# A nanobody against a bacterial DUF1064 domain

How does a binder cover a surface where oily and charged side chains lie side by side? This site on a bacterial DUF1064 domain-containing protein mixes aromatic rings and methionine with arginine and glutamate, across a helical face and nearby loops. Nonpolar groups gain from being buried, while charged ones need partners to replace the water they lose.

Target sequence: MSKYFNVKTELHGVTFASQKEAGRYQELLWMQRAGFVRNIELQPRYDLVVNGKKCGFYKADFRYEDAKTGNAVVEDVKNENTRTAVFALKKKLVKALYDIDIVEVY

Starting nanobody: QVQLVESGGGSAQPGGSLRLSCAVSGSDFSIIGLGWFRQAPGKQRELVARIESDDGSINYADSVKGRFTISRDNGWNTVYLQSNSLKPEDSAVYYCNVVAVILSRLRVKEYWGQGTQVTVSS

Structure prediction before any mutation:
């Protein structure tokens, strides 16, 4: 097993909630260095405002730019235990309010 | 997907040379690291040599420095290991290893070849 897949919950001075999240950050850093993504942002926040009223917020794990397309990508790292009904609702709200399709990374 | 085909293994006398090749094929990927590992019977798999694609840096195991040279064919996705001054302790199965970005998914994956046997006479 190469070094690329032995990742702790702490990486480059940042602590993540899980090894999967830290592993994804390492993948994004490698891809950024190679020029495939840029502008990696941790825990981007999207307020859920409907008819002028704040109903909550959604905080994803990562936002970055796909260097080939120029498109923004917003990701949440998931397993079966973290795909909750609240997450599913918030994902739909983010799509409706921002036209962003949250990418679930397993 | 990425496919790896190793070649160039076989038998050598002490002091001899072999050139290993690993052809990397497929679509929807870009290589970020590639190299060679080896595993002798009863031992753990160990790094022999690696090239990082981003800056071209090369790392060799101490046991092969000055004797082995890793190289690649830019744009053709082939990695080579020129193995000179071979010793009996170099006998092992040699594995090509590739770390690549899967472009359509923006995921990093690791790939291994099936291995090619190198046997140096004692």
């Amino acid at each position: 097993m190469s070094k690329y897949f032995n990742v702790k919950t702490e990486l480059h001075g940042v602590t993540f909630a899980s090894q999967k999240e830290a592993g994804r950050y390492q993948e994004l850093l490698w891809m950024q260095r190679a020029g495939f993504v840029r502008n990696i942002e941790l825990q981007p926040r999207y307020d859920l405002v409907v008819n002028g009223k704040k109903c909550g917020f959604y905080k994803a794990d990562f936002r970055y730019e796909d260097a080939k397309t120029g498109n923004a990508v917003v990701e949440d790292v998931k397993n079966e235990n973290t795909r909750t009904a609240v997450f599913a609702l918030k994902k739909k709200l983010v799509k409706a309010l921002y036209d962003i399709d949250i990418v679930e990374v397993y | 997907q990425v496919q790896l085909v190793e070649s160039g293994g076989g038998s050598a006398q002490p002091g001899g040379s072999l050139r290993l090749s690993c052809a990397v094929s497929g679509s929807d990927f870009s290589i970020i690291g590639l190299g060679w590992f080896r595993q002798a019977p009863g031992k753990q798999r160990e790094l022999v040599a690696r090239i990082e694609s981003d800056d071209g840096s090369i790392n060799y195991a101490d046991s092969v420095k000055g004797r082995f040279t890793i190289s690649r064919d830019n744009g053709w996705n082939t990695v080579y290991l020129q193995s000179n001054s071979l010793k009996p302790e170099d006998s092992a199965v040699y594995y090509c290893n590739v770390v690549a970005v899967i472009l359509s998914r923006l995921r990093v994956k690791e790939y291994w070849g099936q291995g090619t046997q190198v046997t140096v006479s004692s």

Residues are numbered sequentially along each chain, not by an antibody scheme, and every substitution is in the binder. All structures and binding effects here are model predictions, with no experimental measurement behind them.

## CDR3 and the surface around the target's helix

Does Val101Ile reduce the binder's affinity for the target? No, predicted affinity increases, and this variant becomes the best design so far. Both side chains rest against the target's Met31 and Phe36 from CDR3, while the binder's Val108 now loses touch with Met31. Isoleucine's extra carbon probably fills this nonpolar patch more fully.

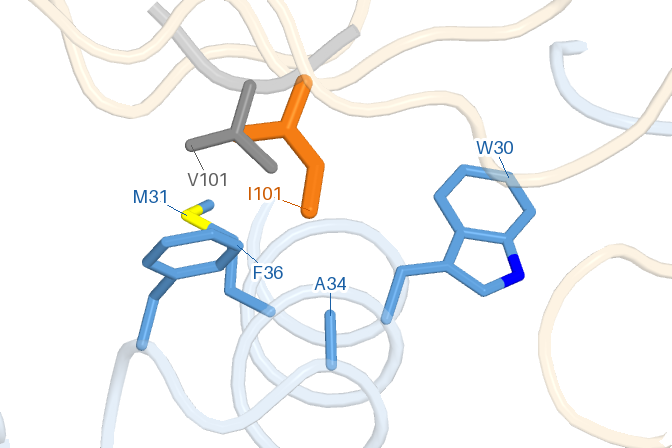
Val101Ile near the target's Trp30, Met31, Ala34 and Phe36, with the old side chain gray, the new one orange and target residues blue. These views use one predicted model apiece and draw its polar contacts as dashes; the text counts only contacts that most of the models share.

Imagine the best design so far with Gly33Val + Ile101Val: how would its affinity compare? It is predicted to be lower, so the pair is dropped. In CDR1, Gly33 grazes the target's Tyr4, whereas valine finds no lasting partner. The binder's Ile32 also leaves the target's Trp30, and its Arg107 stops packing against the target's Glu27. Undoing the isoleucine at 101 could explain the decline, leaving Val33's share unknown.

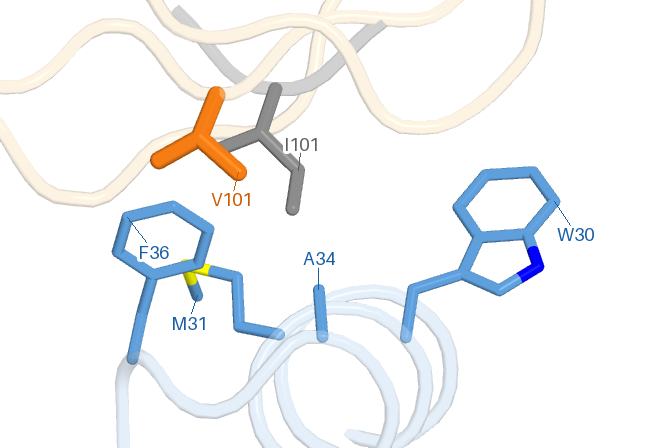
Ile101Val beside the target's Trp30, Met31, Ala34 and Phe36.

Does the binder attach better after Val99Lys? No, it is modelled to attach about as before, and valine stays. Valine lies against the target's Tyr4 and Phe5, while lysine meets its Trp30 instead, and the binder's Arg107 loses its packing on the target's Glu27. Lysine's hydrocarbon stem may simply trade one aromatic surface for another.

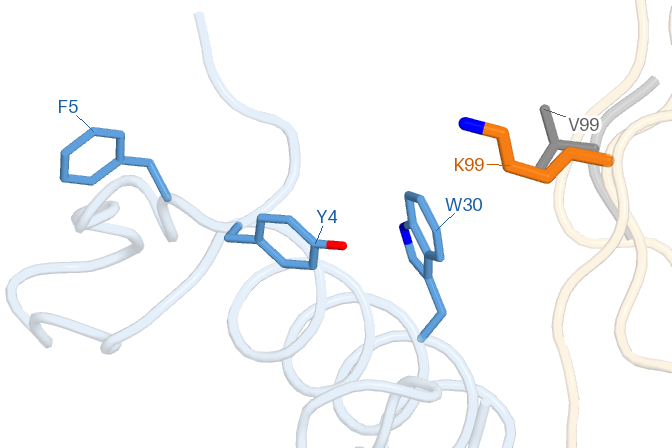
Val99Lys with the target's Tyr4, Phe5 and Trp30.

Does Arg107Lys weaken binding? Yes, predicted affinity decreases, and arginine is retained. Both residues form a salt bridge with the target's Glu27 and sit near its like-charged Arg24. Only arginine also packs against Glu27 and hydrogen-bonds to the backbone of the target's Tyr106. Its broad, flat tip seems to offer something that charge alone does not.

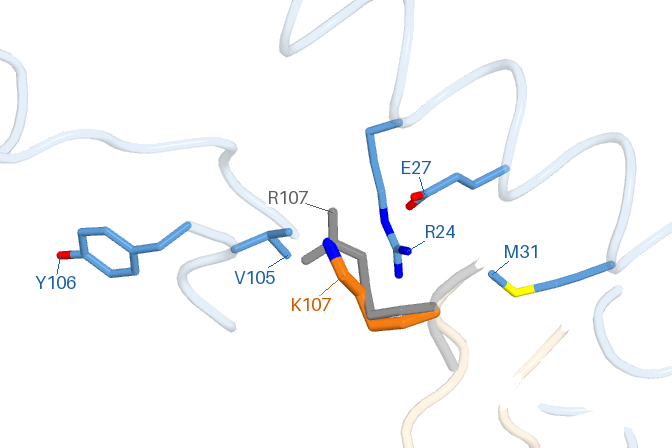
Arg107Lys among the target's Arg24, Glu27, Met31, Val105 and Tyr106.

How would a version carrying Val99Leu + Val108Ala compare? Its computed affinity is lower, and neither substitution is kept. Leu99 exchanges the target's Tyr4 and Phe5 for Trp30. Ala108 preserves valine's packing on the target's Glu27 and Trp30 and its backbone hydrogen bond to Glu27, but no longer reaches Phe5. Losing both contacts with that ring may be the cost, though the two effects cannot be separated.

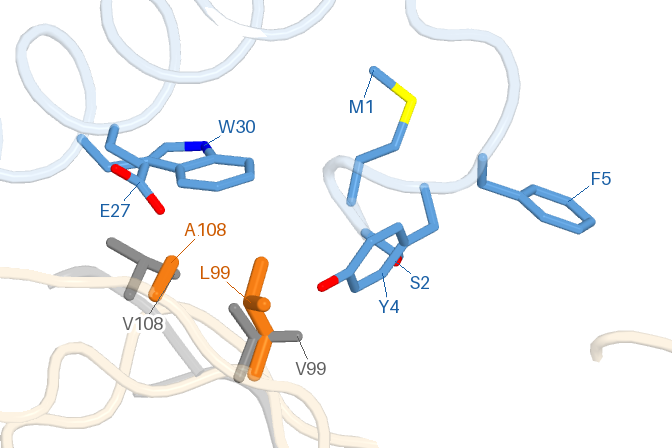
Val99Leu + Val108Ala near the target's Tyr4, Phe5, Glu27 and Trp30.

Is attachment any better after Leu106Ala? No, the prediction is about the same, so leucine remains. Alanine gives up packing against the target's Met31 but keeps the backbone hydrogen bond to its Arg24. This suggests that the side chain contributes little here.

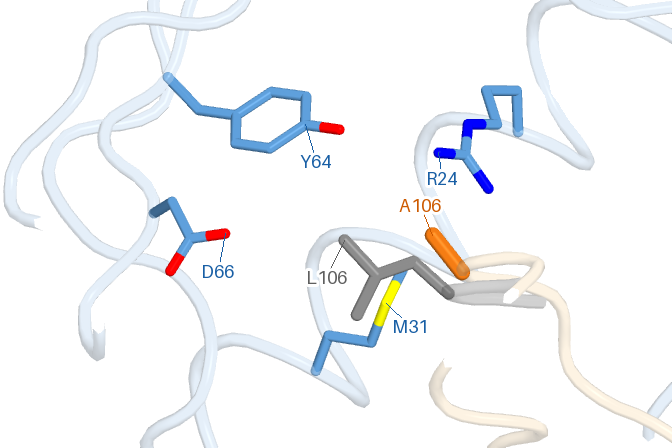
Leu106Ala with the target's Arg24, Met31, Tyr64 and Asp66.

Does Leu103Phe lower affinity? Yes, predicted affinity falls sharply, and the variant is discarded. Leucine and phenylalanine both lie against the target's Phe36, so the contacts do not explain the drop. Aromatic rings often pair well, but a larger, stiffer side chain may fit poorly in this part of the loop.

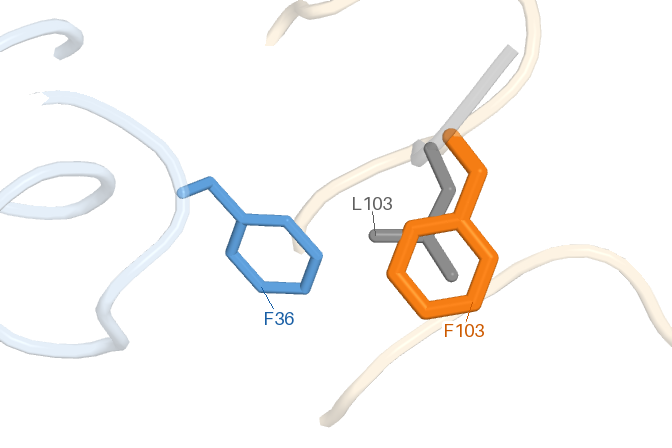
Leu103Phe next to the target's Phe36.

Suppose the only difference is Leu106Tyr: where would affinity stand? It is predicted to be roughly unchanged, and leucine again stays. Tyrosine keeps the backbone bond to the target's Arg24 and the packing on Met31. It also reaches the target's Val37 and Asp66, hydrogen-bonding to Asp66 and to the Phe36 backbone. The new bonds may only repay the cost of displacing water, and as with alanine, side-chain size seems to matter little.

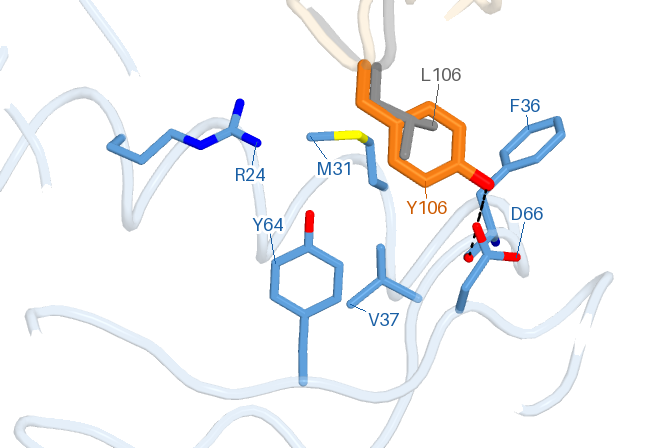
Leu106Tyr among the target's Arg24, Met31, Phe36, Val37, Tyr64 and Asp66.

## CDR2 and the target's Arg33

Does the binder hold on better after Asp55Met? No, modelled binding is about as before, and aspartate is retained. Either side chain only brushes the target's Arg33, so the negative charge at this peripheral position appears dispensable.

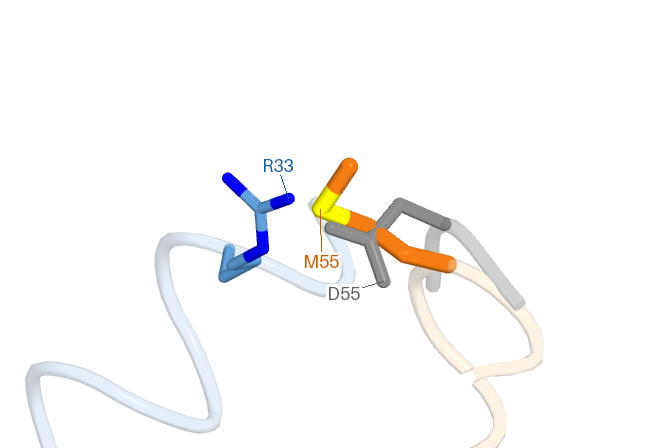
Asp55Met near the target's Arg33.

Does Asp54Arg reduce affinity? Yes, affinity is predicted to decrease, and the substitution is set aside. Aspartate packs against the target's Arg33 and forms a salt bridge with it. Arginine keeps the packing and hydrogen-bonds to the Arg33 backbone, but brings two positive charges together, which is a plausible penalty. The binder's Arg107 also stops packing on the target's Glu27.

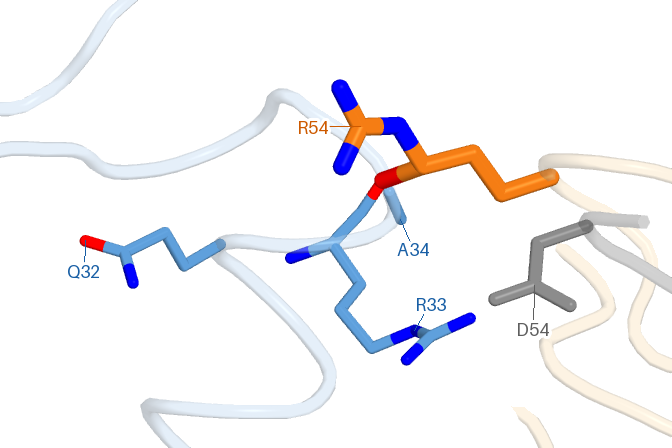
Asp54Arg beside the target's Gln32, Arg33 and Ala34.

Picture the best design so far with Asp55Gly: how would it fare? Its computed affinity is lower, so aspartate stays. The faint contact with the target's Arg33 disappears, as does the packing of the binder's Arg107 on the target's Glu27. Since methionine is tolerated, lost charge is an unlikely cause. Glycine may instead make the loop too flexible.

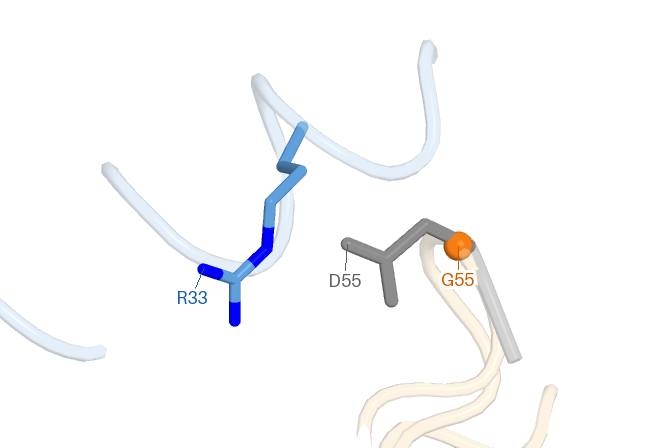
Asp55Gly near the target's Arg33.

## The base of CDR3 and the target's N-terminus

Does the binder attach better with Lys109Trp? No, it is predicted to attach less well, and lysine is kept. Tryptophan, like lysine, only skims the target's Phe5. The large ring finds no new surface to cover, but the contacts give no clear reason for the loss.

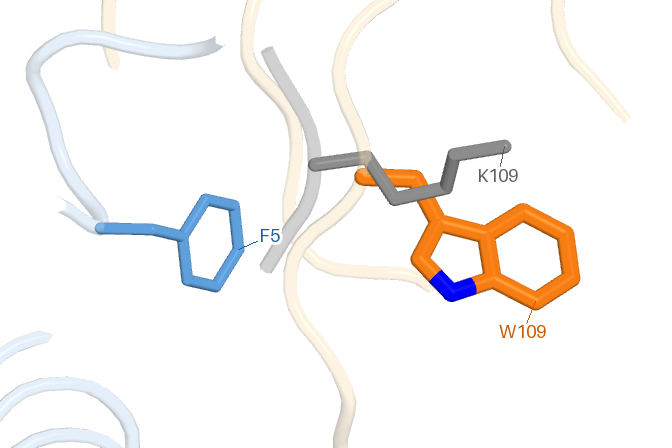
Lys109Trp near the target's Phe5.

Does Val99Lys + Glu110Asp weaken binding? No, predicted affinity holds steady, and the pair is not carried forward. Lys99 again swaps the target's Tyr4 and Phe5 for Trp30. Glu110 hydrogen-bonds to the target's Ser2 and packs on Ser2 and Phe5, while the shorter aspartate makes no stable contact. The binder also shifts on the target, which may offset those losses.

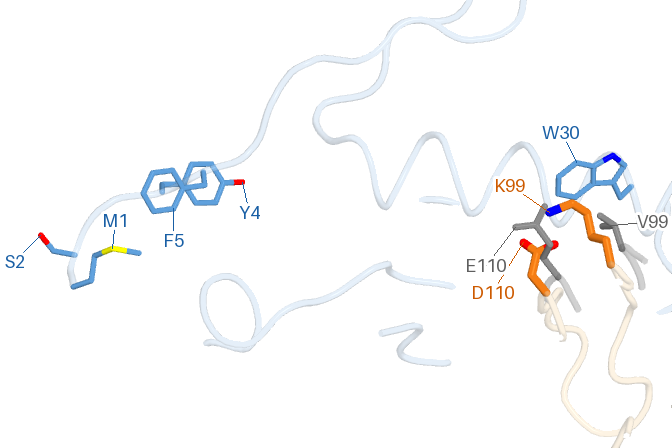
Val99Lys + Glu110Asp with the target's Ser2, Tyr4, Phe5 and Trp30.

## CDR1 and the neighbouring loops

Imagine a version that differs only by Ser30Tyr: how would its affinity compare? It is predicted to be higher, making this the best design so far. Serine touches the target's Phe36, and tyrosine spreads over both Phe36 and Ala34. The ring probably buries more of this nonpolar patch, enough to outweigh the binder's Arg107 no longer packing on the target's Glu27.

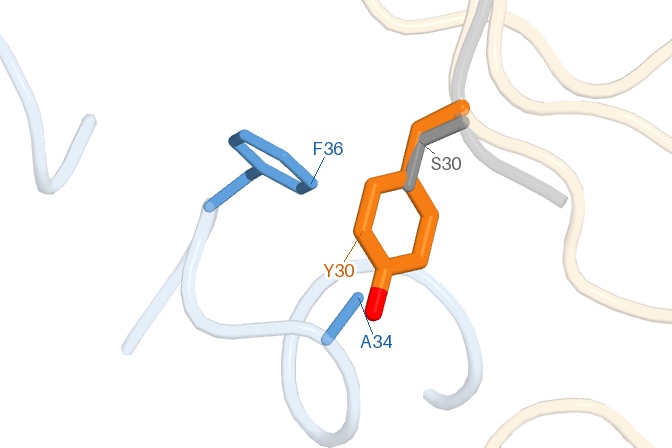
Ser30Tyr against the target's Ala34 and Phe36.

Does attachment improve after Asp54Gln? Yes, the binder is modelled to attach better, and glutamine joins Tyr30 and Ile101 in the best design so far. The salt bridge with the target's Arg33 is gone, but the packing remains, and glutamine hydrogen-bonds to the backbone of the target's Trp30. Exposed salt bridges are often worth little. A neutral amide may gain a useful bond while avoiding the repulsion that arginine would bring.

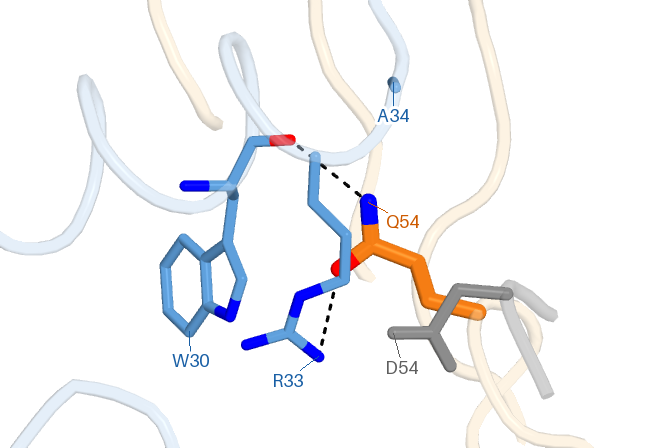
Asp54Gln with the target's Trp30, Arg33 and Ala34.

Does Ile32Asp + Leu106Ile reduce affinity? Yes, predicted affinity drops steeply, and both are rejected. Beforehand, Ile32 packs on the target's Trp30, while Leu106 touches the target's Met31 and bonds to its Arg24 through the backbone. The variant cannot be placed reliably on the target, so its contacts are unknown. A charge against Trp30 is a likely problem, though isoleucine's branching could also disturb CDR3.

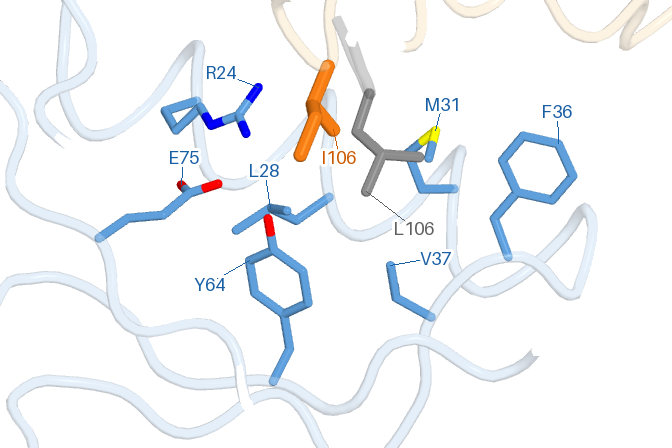
Leu106Ile with the target's Arg24, Met31, Phe36, Val37 and Tyr64.

What would affinity be with Ile32Met + Glu110Asp? It is computed to be far lower, and the pair is dropped. Methionine still meets the target's Trp30, but Asp110 loses glutamate's hydrogen bonds to the target's Ser2 and its packing on Ser2 and Phe5. The binder's Gln54 also loses its bond to the Trp30 backbone, while its Leu106 gains contact with the target's Asp66. Asp110 is tolerated alongside Lys99 in a shifted pose, so neither substitution can take sole blame.

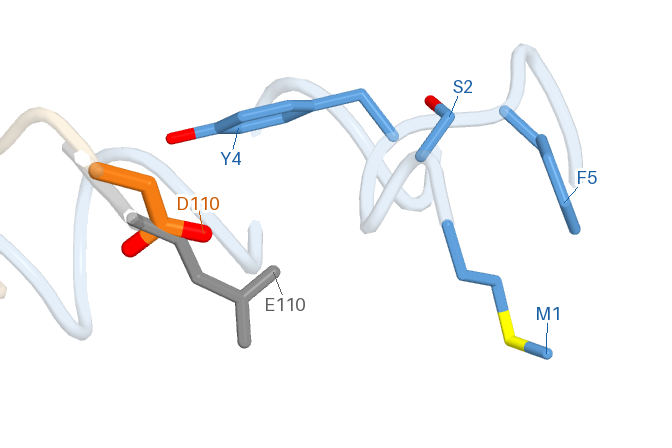
Glu110Asp near the target's Met1, Ser2, Tyr4 and Phe5.

Does the binder attach better after Ile32Leu + Leu103Val? Yes, it is predicted to attach better, and both substitutions are kept. Leu32 still packs on the target's Trp30 and now engages its Tyr4, through packing and a backbone hydrogen bond. Val103 maintains contact with the target's Phe36. Elsewhere, the binder's Glu52 gains a salt bridge with the target's Lys3, and its Leu106 reaches the target's Val37.

In exchange, the binder's Arg107 loses its salt bridge with the target's Glu27 and its bond to the target's Tyr106 backbone, and the binder's Val108 loses its backbone bond to Glu27. A closer fit around Tyr4 may outweigh these losses, but the credit belongs to the pair.

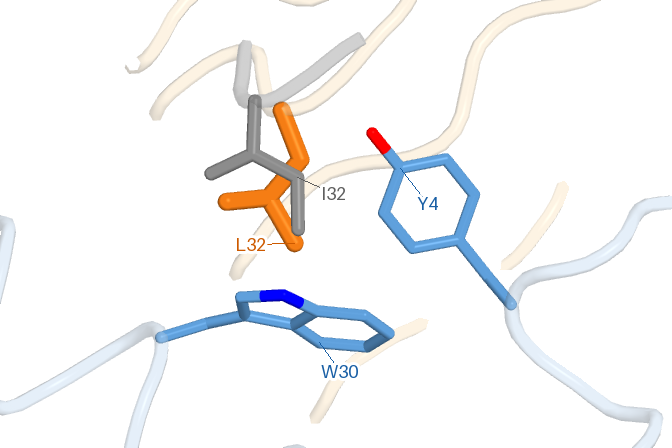
Ile32Leu with the target's Tyr4 and Trp30.

## The whole interface

This last variant is the best overall, carrying Ser30Tyr + Ile32Leu + Asp54Gln + Val101Ile + Leu103Val. Its interface is modelled with confidence, and its predicted binding is far better than that of the starting nanobody.

Final sequence: QVQLVESGGGSAQPGGSLRLSCAVSGSDFYILGLGWFRQAPGKQRELVARIESQDGSINYADSVKGRFTISRDNGWNTVYLQSNSLKPEDSAVYYCNVVAIIVSRLRVKEYWGQGTQVTVSS

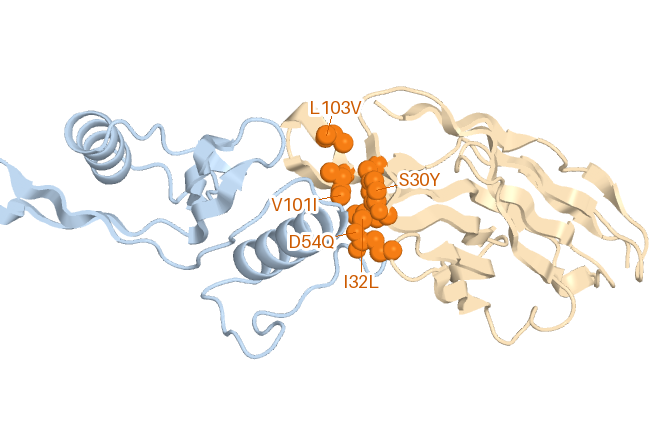
The final complex, with the target pale blue, the binder pale orange and side chains that differ from the start as orange spheres.

What does this target want from a binder? The predictions favor well-fitted nonpolar cover over two neighbouring areas. The target's Met31, Ala34 and Phe36 are served by the binder's Tyr30, Ile101 and a modest aliphatic side chain at 103. The target's Tyr4, Phe5 and Trp30 are served by the binder's Leu32, Val99 and Val108, although position 99 also accepts lysine.

Around these areas, the predictions favor neutral glutamine at binder position 54, beside the target's Arg33, and arginine over lysine at 107, even though its salt bridge does not persist. The binder's Glu52 and Glu110 supply polar links to the target's N-terminus. Binder position 106 bonds through its backbone and accepts side chains as different as alanine and tyrosine.

The predictions argue against phenylalanine at binder position 103, arginine at 54, glycine at 55 and tryptophan at 109. Aspartate or methionine at 32 also deserves caution, though each appears only with a second substitution.